# Designing a minibinder for a Pseudomonas alcaligenes glutaredoxin domain-containing protein

Our target is a glutaredoxin domain-containing protein from Pseudomonas alcaligenes.

Target sequence: MKKILLLAALLALGHKGWTYYQAQNVQPRYAHDYLAVYGRDSCGYTQGTLQALRQAGVRFEYLNIDDPAVADGLHARMTAQGIDTRHYLLPVVDLSDEISVRPNNAELVRAARAQSL

Starting binder: EDIIEEIYEYLPEDVYASEDDDRVVFRLSKNYYLVIRKEGDIFSIILYSNEDNKELYKFEIKSDEEKDRVKKKYLEKVKEIYEEVKELESQ

Predicted structure:
């Protein structure tokens, strides 16, 4: 009876490990440090973030969320991190696999500079 | 808003929305987007084709009508557009 309980516990841990492994199979956009900004041209918040990054001289990549391939890739990473993909505010920012929704621009600039971006 | 939530209840679970300052954009499919926005007293519904890079439909409702009636017209139009998108993609 004790061995059956131990087996059940090991199976439960194995299942959690497998589920966690599958969530972690989603890779960061790049293996190196990076900043990706997802949004669209008509979004004032998106343009405000881009302007703050440009004024600070931060290296970043701007991606149009309305491109299906762009959205699919971002959503896979958001889902893997438990971030809601059904309805979200723009911009969404991916700083070296740390995803933030509509972050504070000054704090984003500081975090990016800390990574020499 | 409660209209956005009712739109979500009608649409399949795999439809998602991203929100700008003044609009919500629903991705209905790979090629078709539904844009919901309020500009003062005007509520707009726009069907956008990503592949053609243009608006296919634009429907506007003035909010001078009773709120429940405005919402019902909005939902009915969303349903019509979504059915048309399904037909377009089945071709």
């Amino acid at each position: 009876m004790k061995k059956i309980l131990l087996l059940a516990a090991l199976l439960a841990l194995g299942h959690k490990g497998w589920t966690y492994y599958q969530a972690q199979n989603v890779q960061p956009r790049y293996a190196h440090d990076y900043l990706a900004v997802y949004g669209r041209d008509s979004c004032g918040y998106t343009q405000g973030t881009l302007q703050a990054l440009r004024q600070a001289g931060v290296r970043f990549e701007y991606l149009n969320i309305d491109d299906p391939a762009v959205a699919d890739g971002l959503h896979a990473r958001m889902t893997a991190q438990g971030i809601d993909t059904r309805h979200y505010l723009l911009p969404v920012v991916d700083l070296s696999d740390e995803i933030s929704v509509r972050p504070n621009n000054a704090e984003l600039v500081r975090a990016a500079r800390a990574q020499s971006l | 808003e409660d209209i956005i939530e009712e739109i979500y209840e009608y649409l399949p679970e795999d439809v998602y929305a991203s929100e700008d300052d003044d609009r919500v954009v629903f991705r209905l499919s790979k090629n078709y987007y539904l844009v919901i926005r309020k500009e003062g007293d005007i509520f707009s519904i726009i069907l956008y084709s990503n592949e053609d890079n243009k608006e296919l439909y634009k429907f506007e409702i003035k909010s001078d009508e009773e709120k429940d009636r405005v919402k019902k017209k909005y939902l009915e139009k969303v349903k019509e557009i979504y059915e048309e998108v399904k037909e377009l993609e089945s071709q």

None of these binders has been made or tested, so every structure and outcome we discuss is a prediction.

## Trial 1

We begin with R27→I, on the binder's second strand. The arginine forms a salt bridge with target D72, rests against target P68 and hydrogen-bonds to its backbone.

The calculation disfavors the mutation, and we keep the parent sequence. No reliable pose emerges, plausibly because isoleucine can supply neither polar interaction.

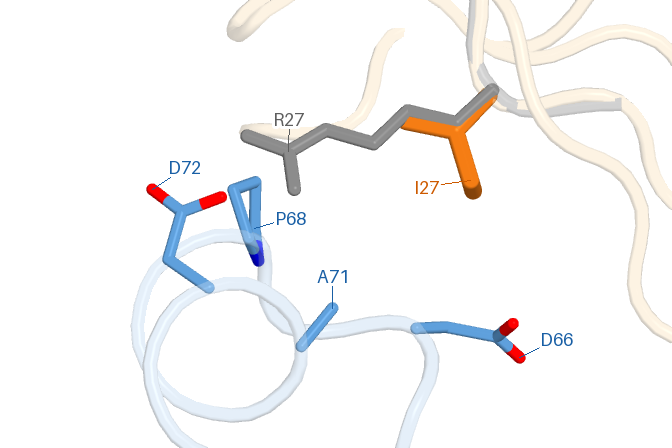
R27→I near target D66, P68 and D72, with the old side chain gray, the new one orange and target residues blue. Throughout, dashed lines are the polar contacts of just the one model drawn; the description keeps to bonds found in a majority of the models.

## Trial 2

Now take E13→K/S18→T/E19→V. Loop residue E13 grazes target R86. On the binder's first strand, S18 hydrogen-bonds to target R40 and contacts Y88 and L90, while E19 hydrogen-bonds to target H87, contacts L89 and pairs with the backbone of Y88 and L90.

This is a predicted gain, and it becomes the parent sequence. K13 and T18 preserve the old contacts. V19 gives up the H87 hydrogen bond but keeps the packing and pairing, and its backbone now bonds to target R102. Threonine and valine both suit strands, so they may steady this edge, though we cannot divide the credit.

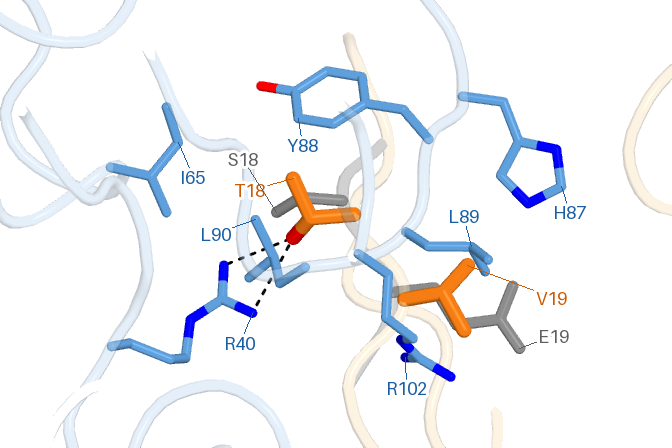
S18→T and E19→V beside target R40, H87 through L90, and R102.

## Trial 3

Next comes Y16→E/T18→E/V19→M/R27→K. Binder Y16 lies against target A71, H75 and R86; T18 and V19 line target H87 through L90; and R27 now pairs with target D66.

The predicted loss is large, and the complex has no dependable model. Putting glutamates where an aromatic ring and a threonine were packing is a likely cost, but no mutation is isolated.

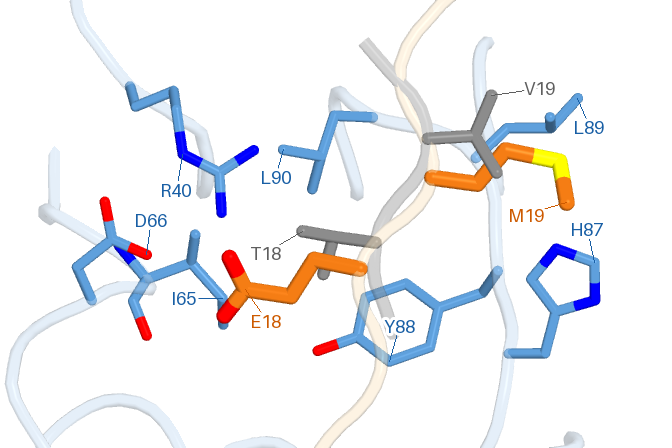
T18→E and V19→M laid onto the parent's pose, near target R40 and H87 through L90.

## Trial 4

Y16→F removes only a hydroxyl, which hydrogen-bonds to the backbone of target I65.

Predicted binding is essentially unchanged, so the tyrosine stays. Phenylalanine retains the packing on target A71, H75 and R86 and adds Y88, while binder R27 loses its salt bridge. The ring appears to matter more than the hydroxyl.

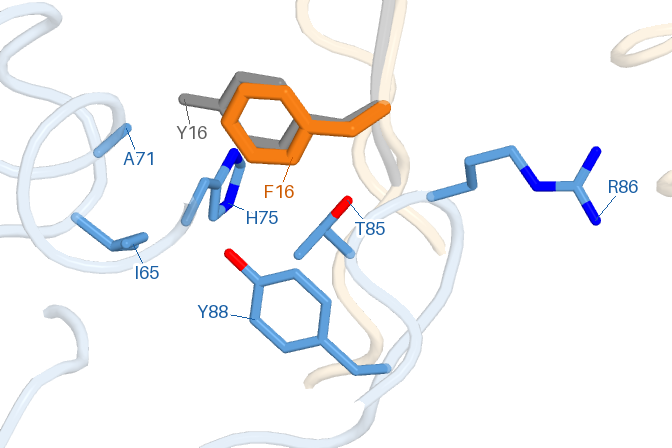
Y16→F among target I65, A71, H75, R86 and Y88.

## Trial 5

Consider V19→K. The valine sits against target H87 and L89, with its backbone bonded to Y88, L90 and R102.

Lysine is predicted to weaken binding, and we leave it behind. The strand pairing and L89 contact survive, but the H87 contact and R102 bond disappear. A positive charge may be unwelcome so near the target's arginine.

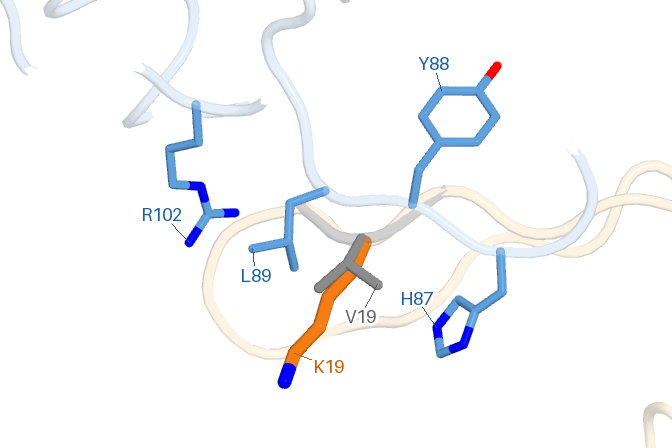
V19→K beside target H87, L89 and R102.

## Trial 6

Here we try I4→V/D20→P/R23→A. On the binder's first helix, I4 brushes target H87. In the loop after the first strand, D20 forms a salt bridge with target R40 and a backbone bond to R102, and R23 just reaches target S42.

The calculation strongly disfavors this set and finds no convincing pose. Proline is my main suspect, since it removes the charge and constrains the backbone.

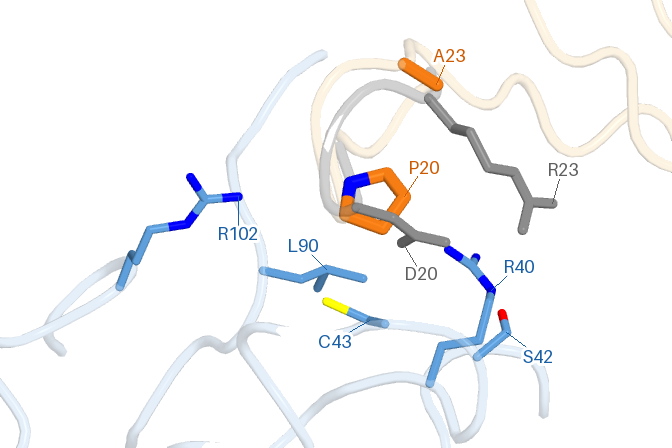
D20→P and R23→A near target R40, S42, C43 and R102.

## Trial 7

The mutations are K13→E/Y16→F/A17→K/V19→I. Binder K13 skims target R86, Y16 covers target A71 and H75, and A17 and V19 pair with the target's backbone at R86, Y88 and L90.

We get a large predicted loss, with no trustworthy pose. F16 alone is neutral and E13 occurs in the starting binder, which points toward positions 17 and 19. A lysine at 17 may crowd or repel target R86.

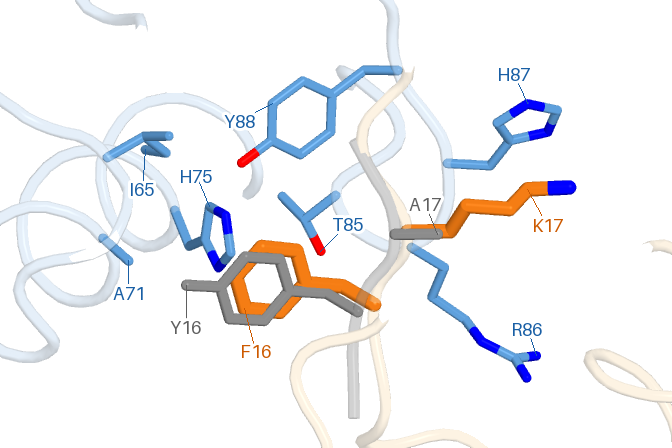
Y16→F and A17→K near target H75, R86, H87 and Y88.

## Trial 8

We turn to Y8→L, on the first helix. The tyrosine lies against target R86 and H87, hydrogen-bonding to R86 through both its hydroxyl and its backbone.

Leucine is predicted to strengthen binding greatly, and we adopt it. It keeps the packing and backbone bond, while binder E5 gains a hydrogen bond to target H87 and the backbone of binder P12 gains one to target R86. Perhaps the smaller side chain lets the helix and following loop settle better, outweighing the lost hydroxyl.

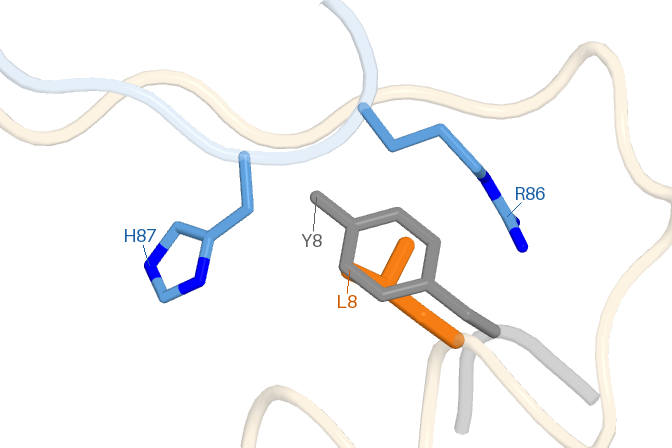
Y8→L against target R86 and H87.

## Trial 9

What about I4→V/V19→E/R23→S? Binder I4 touches target H87, V19 touches target L89, and R23 hydrogen-bonds to target S42 while sitting near the like-charged R40.

The calculation has no real preference, so the parent sequence stands. V4 still reaches target H87, E19 hydrogen-bonds to it, and S23 leaves the interface. Position 19 seems to accept an acid more readily than a base.

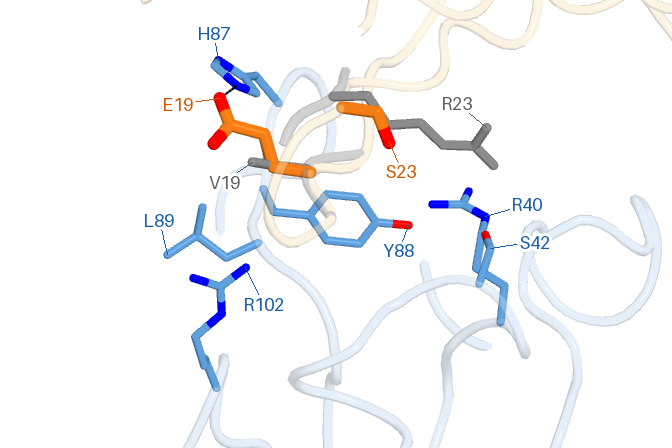
V19→E and R23→S near target R40, S42, H87 and L89.

## Trial 10

Now we make D20→E/I36→M. Binder D20 forms a salt bridge with target R40, hydrogen-bonds to S42 and contacts C43. I36, on the third strand, has no lasting target contact.

The pair is favored by the calculation and carried forward. E20 preserves those interactions and adds packing against target S42, although binder D21 loses some contact with target G44 and Y45. The longer acid may fit better, but an indirect contribution from M36 remains possible.

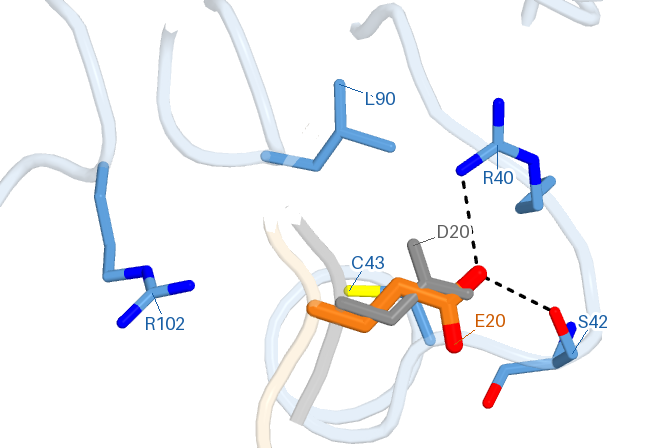
D20→E beside target R40, S42 and C43.

## Trial 11

Take I4→V/E5→D/S90→A. Binder I4 and E5 both meet target H87, with E5 also near the like-charged target D84. Binder S90, on the second helix, makes no steady contact.

There is no clear predicted gain or loss, and we retain the parent sequence. The shorter V4 and D5 still engage target H87, and the close approach to D84 is gone, suggesting that this repulsion costs little.

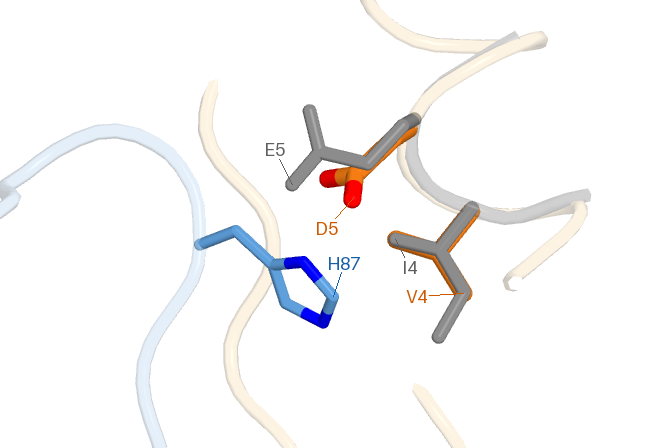
I4→V and E5→D beside target H87.

## Trial 12

In D2→S/Y10→I/D21→E/Y57→E, only binder D21 starts with steady contacts: it touches target Y45 and hydrogen-bonds to the backbone of G44.

Together these are predicted to strengthen binding, giving us a new parent sequence. E21 keeps only the Y45 contact, S2 grazes target H87, and binder K30 now meets target P68. I10 and E57 stay off the interface. These contacts do not readily explain the gain.

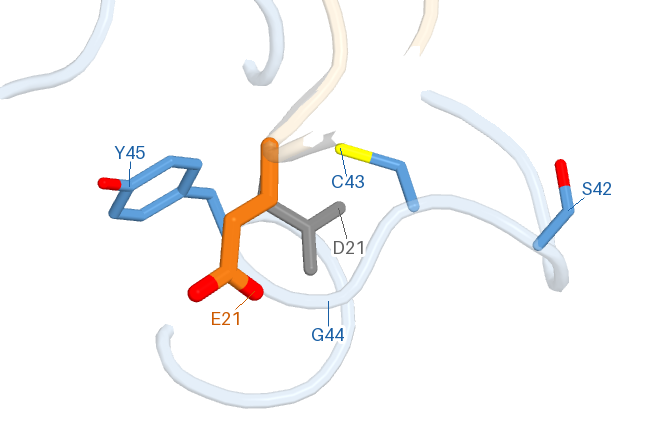
D21→E near target G44 and Y45.

## Trial 13

Next is L8→V/V15→E/E20→D. Binder L8 nestles against target R86 and H87, the backbone of loop residue V15 bonds to target R86, and E20 pairs with target R40.

A large predicted loss follows, without a credible pose. Earlier parents accommodate D20, so suspicion falls more on E15 or on V8, which is shorter than leucine and less suited to a helix.

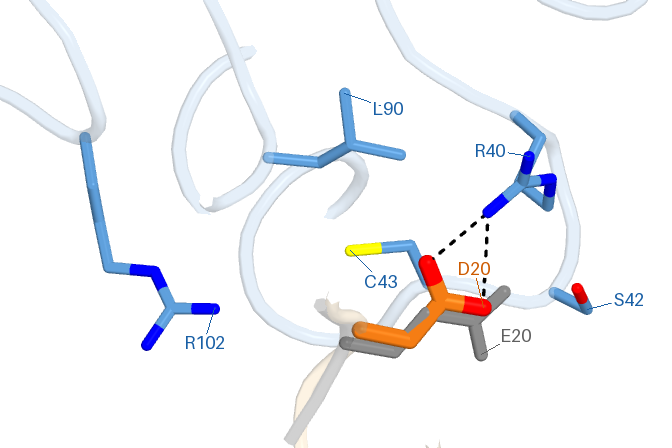
E20→D near target R40, S42, C43 and R102.

## Trial 14

We try L8→W/L11→F/P12→M. All three binder residues meet target R86: L8 by packing and a backbone bond, L11 only faintly, and P12 through its backbone.

This combination is heavily disfavored by the calculation. W8 keeps its packing on target R86 but loses H87, F11 and M12 lose touch, and binder K13, V15 and Y16 all release R86. Extra bulk or the missing proline probably reshapes the loop.

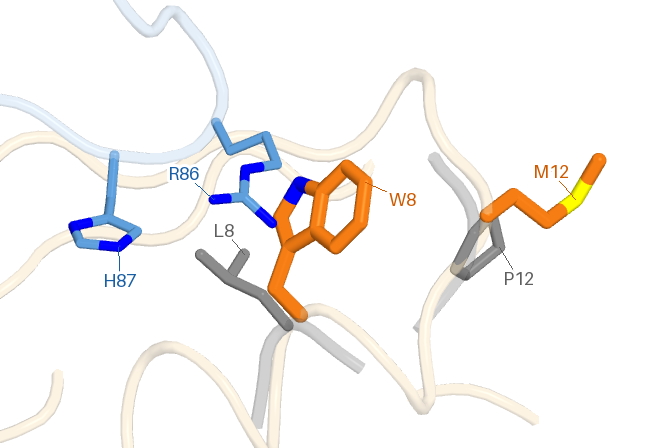
L8→W and P12→M near target R86 and H87.

## Trial 15

Consider P12→W/Y16→L/A17→Q/E20→V. Binder P12, Y16 and A17 all engage target R86, and E20 holds target R40 and S42.

The set is predicted to weaken binding sharply, and its placement is uncertain. It removes the proline, the aromatic ring at 16 and the acid together, so several causes are plausible.

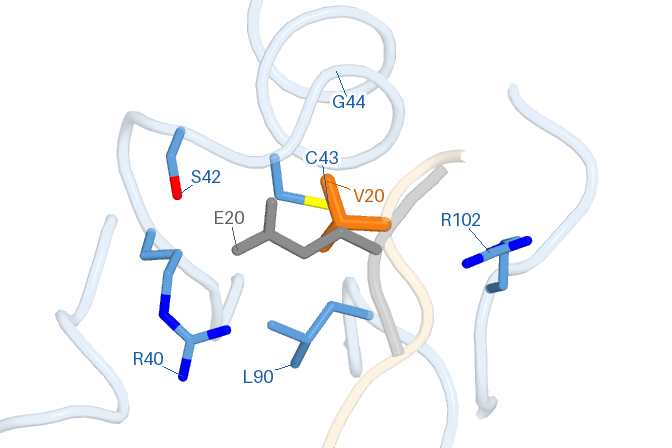
E20→V laid onto the parent's pose, near target R40, S42, C43 and R102.

## Trial 16

Here we have L8→H/V19→I/E21→F. Binder L8 contacts target R86 and H87, V19 contacts target Y88 and L89, and E21 contacts target Y45.

The result is a large predicted loss. I19 and F21 retain their contacts, and H8 even hydrogen-bonds to target R86 and H87. Yet binder P12, K13 and V15 lose their backbone bonds to R86. Histidine may displace that loop, though it is not tested alone.

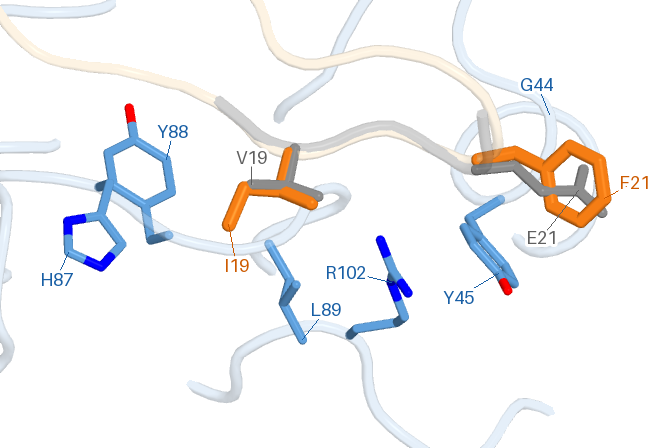
V19→I and E21→F near target Y45, Y88, L89 and R102.

## What this target wants

Our best design is the parent sequence from trial 12, which accumulates the mutations of trials 2, 8, 10 and 12. The calculation strongly favors it over the start and models its interface with confidence.

Final binder: ESIIEEILEILPKDVYATVEEDRVVFRLSKNYYLVMRKEGDIFSIILYSNEDNKELEKFEIKSDEEKDRVKKKYLEKVKEIYEEVKELESQ

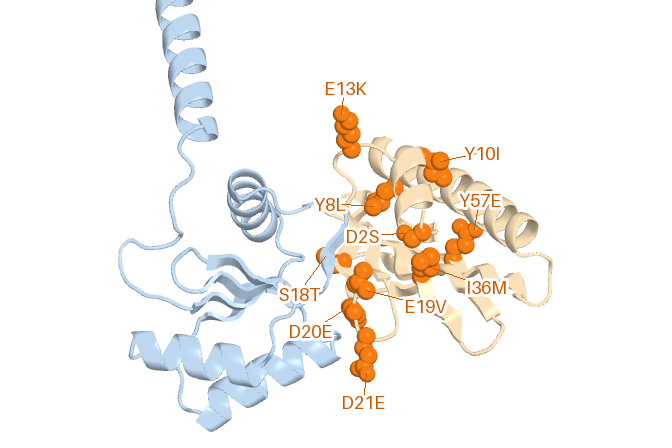
The final complex, with the target pale blue, the binder pale orange and side chains that differ from the start as orange spheres.

The predictions favor a binder strand that pairs with target R86 through L90 using A17 and V19. Keep an aromatic ring at binder position 16, against target H75 and R86, and small side chains at 17 and 18. Position 19 takes valine or glutamate, while lysine is disfavored.

They also favor leucine at binder position 8, the clearest single gain, with the following loop offering backbone hydrogen bonds to target R86. Keep an acid, probably glutamate, at 20 for target R40, and arginine at 27 for the target's nearby aspartates.

Avoid stripping those charges, putting long side chains at 17, or disturbing the loop around target R86, remembering that much of this evidence comes from combined mutations. In these models, an extra side-chain hydrogen bond seems to be worth less than a well-seated backbone.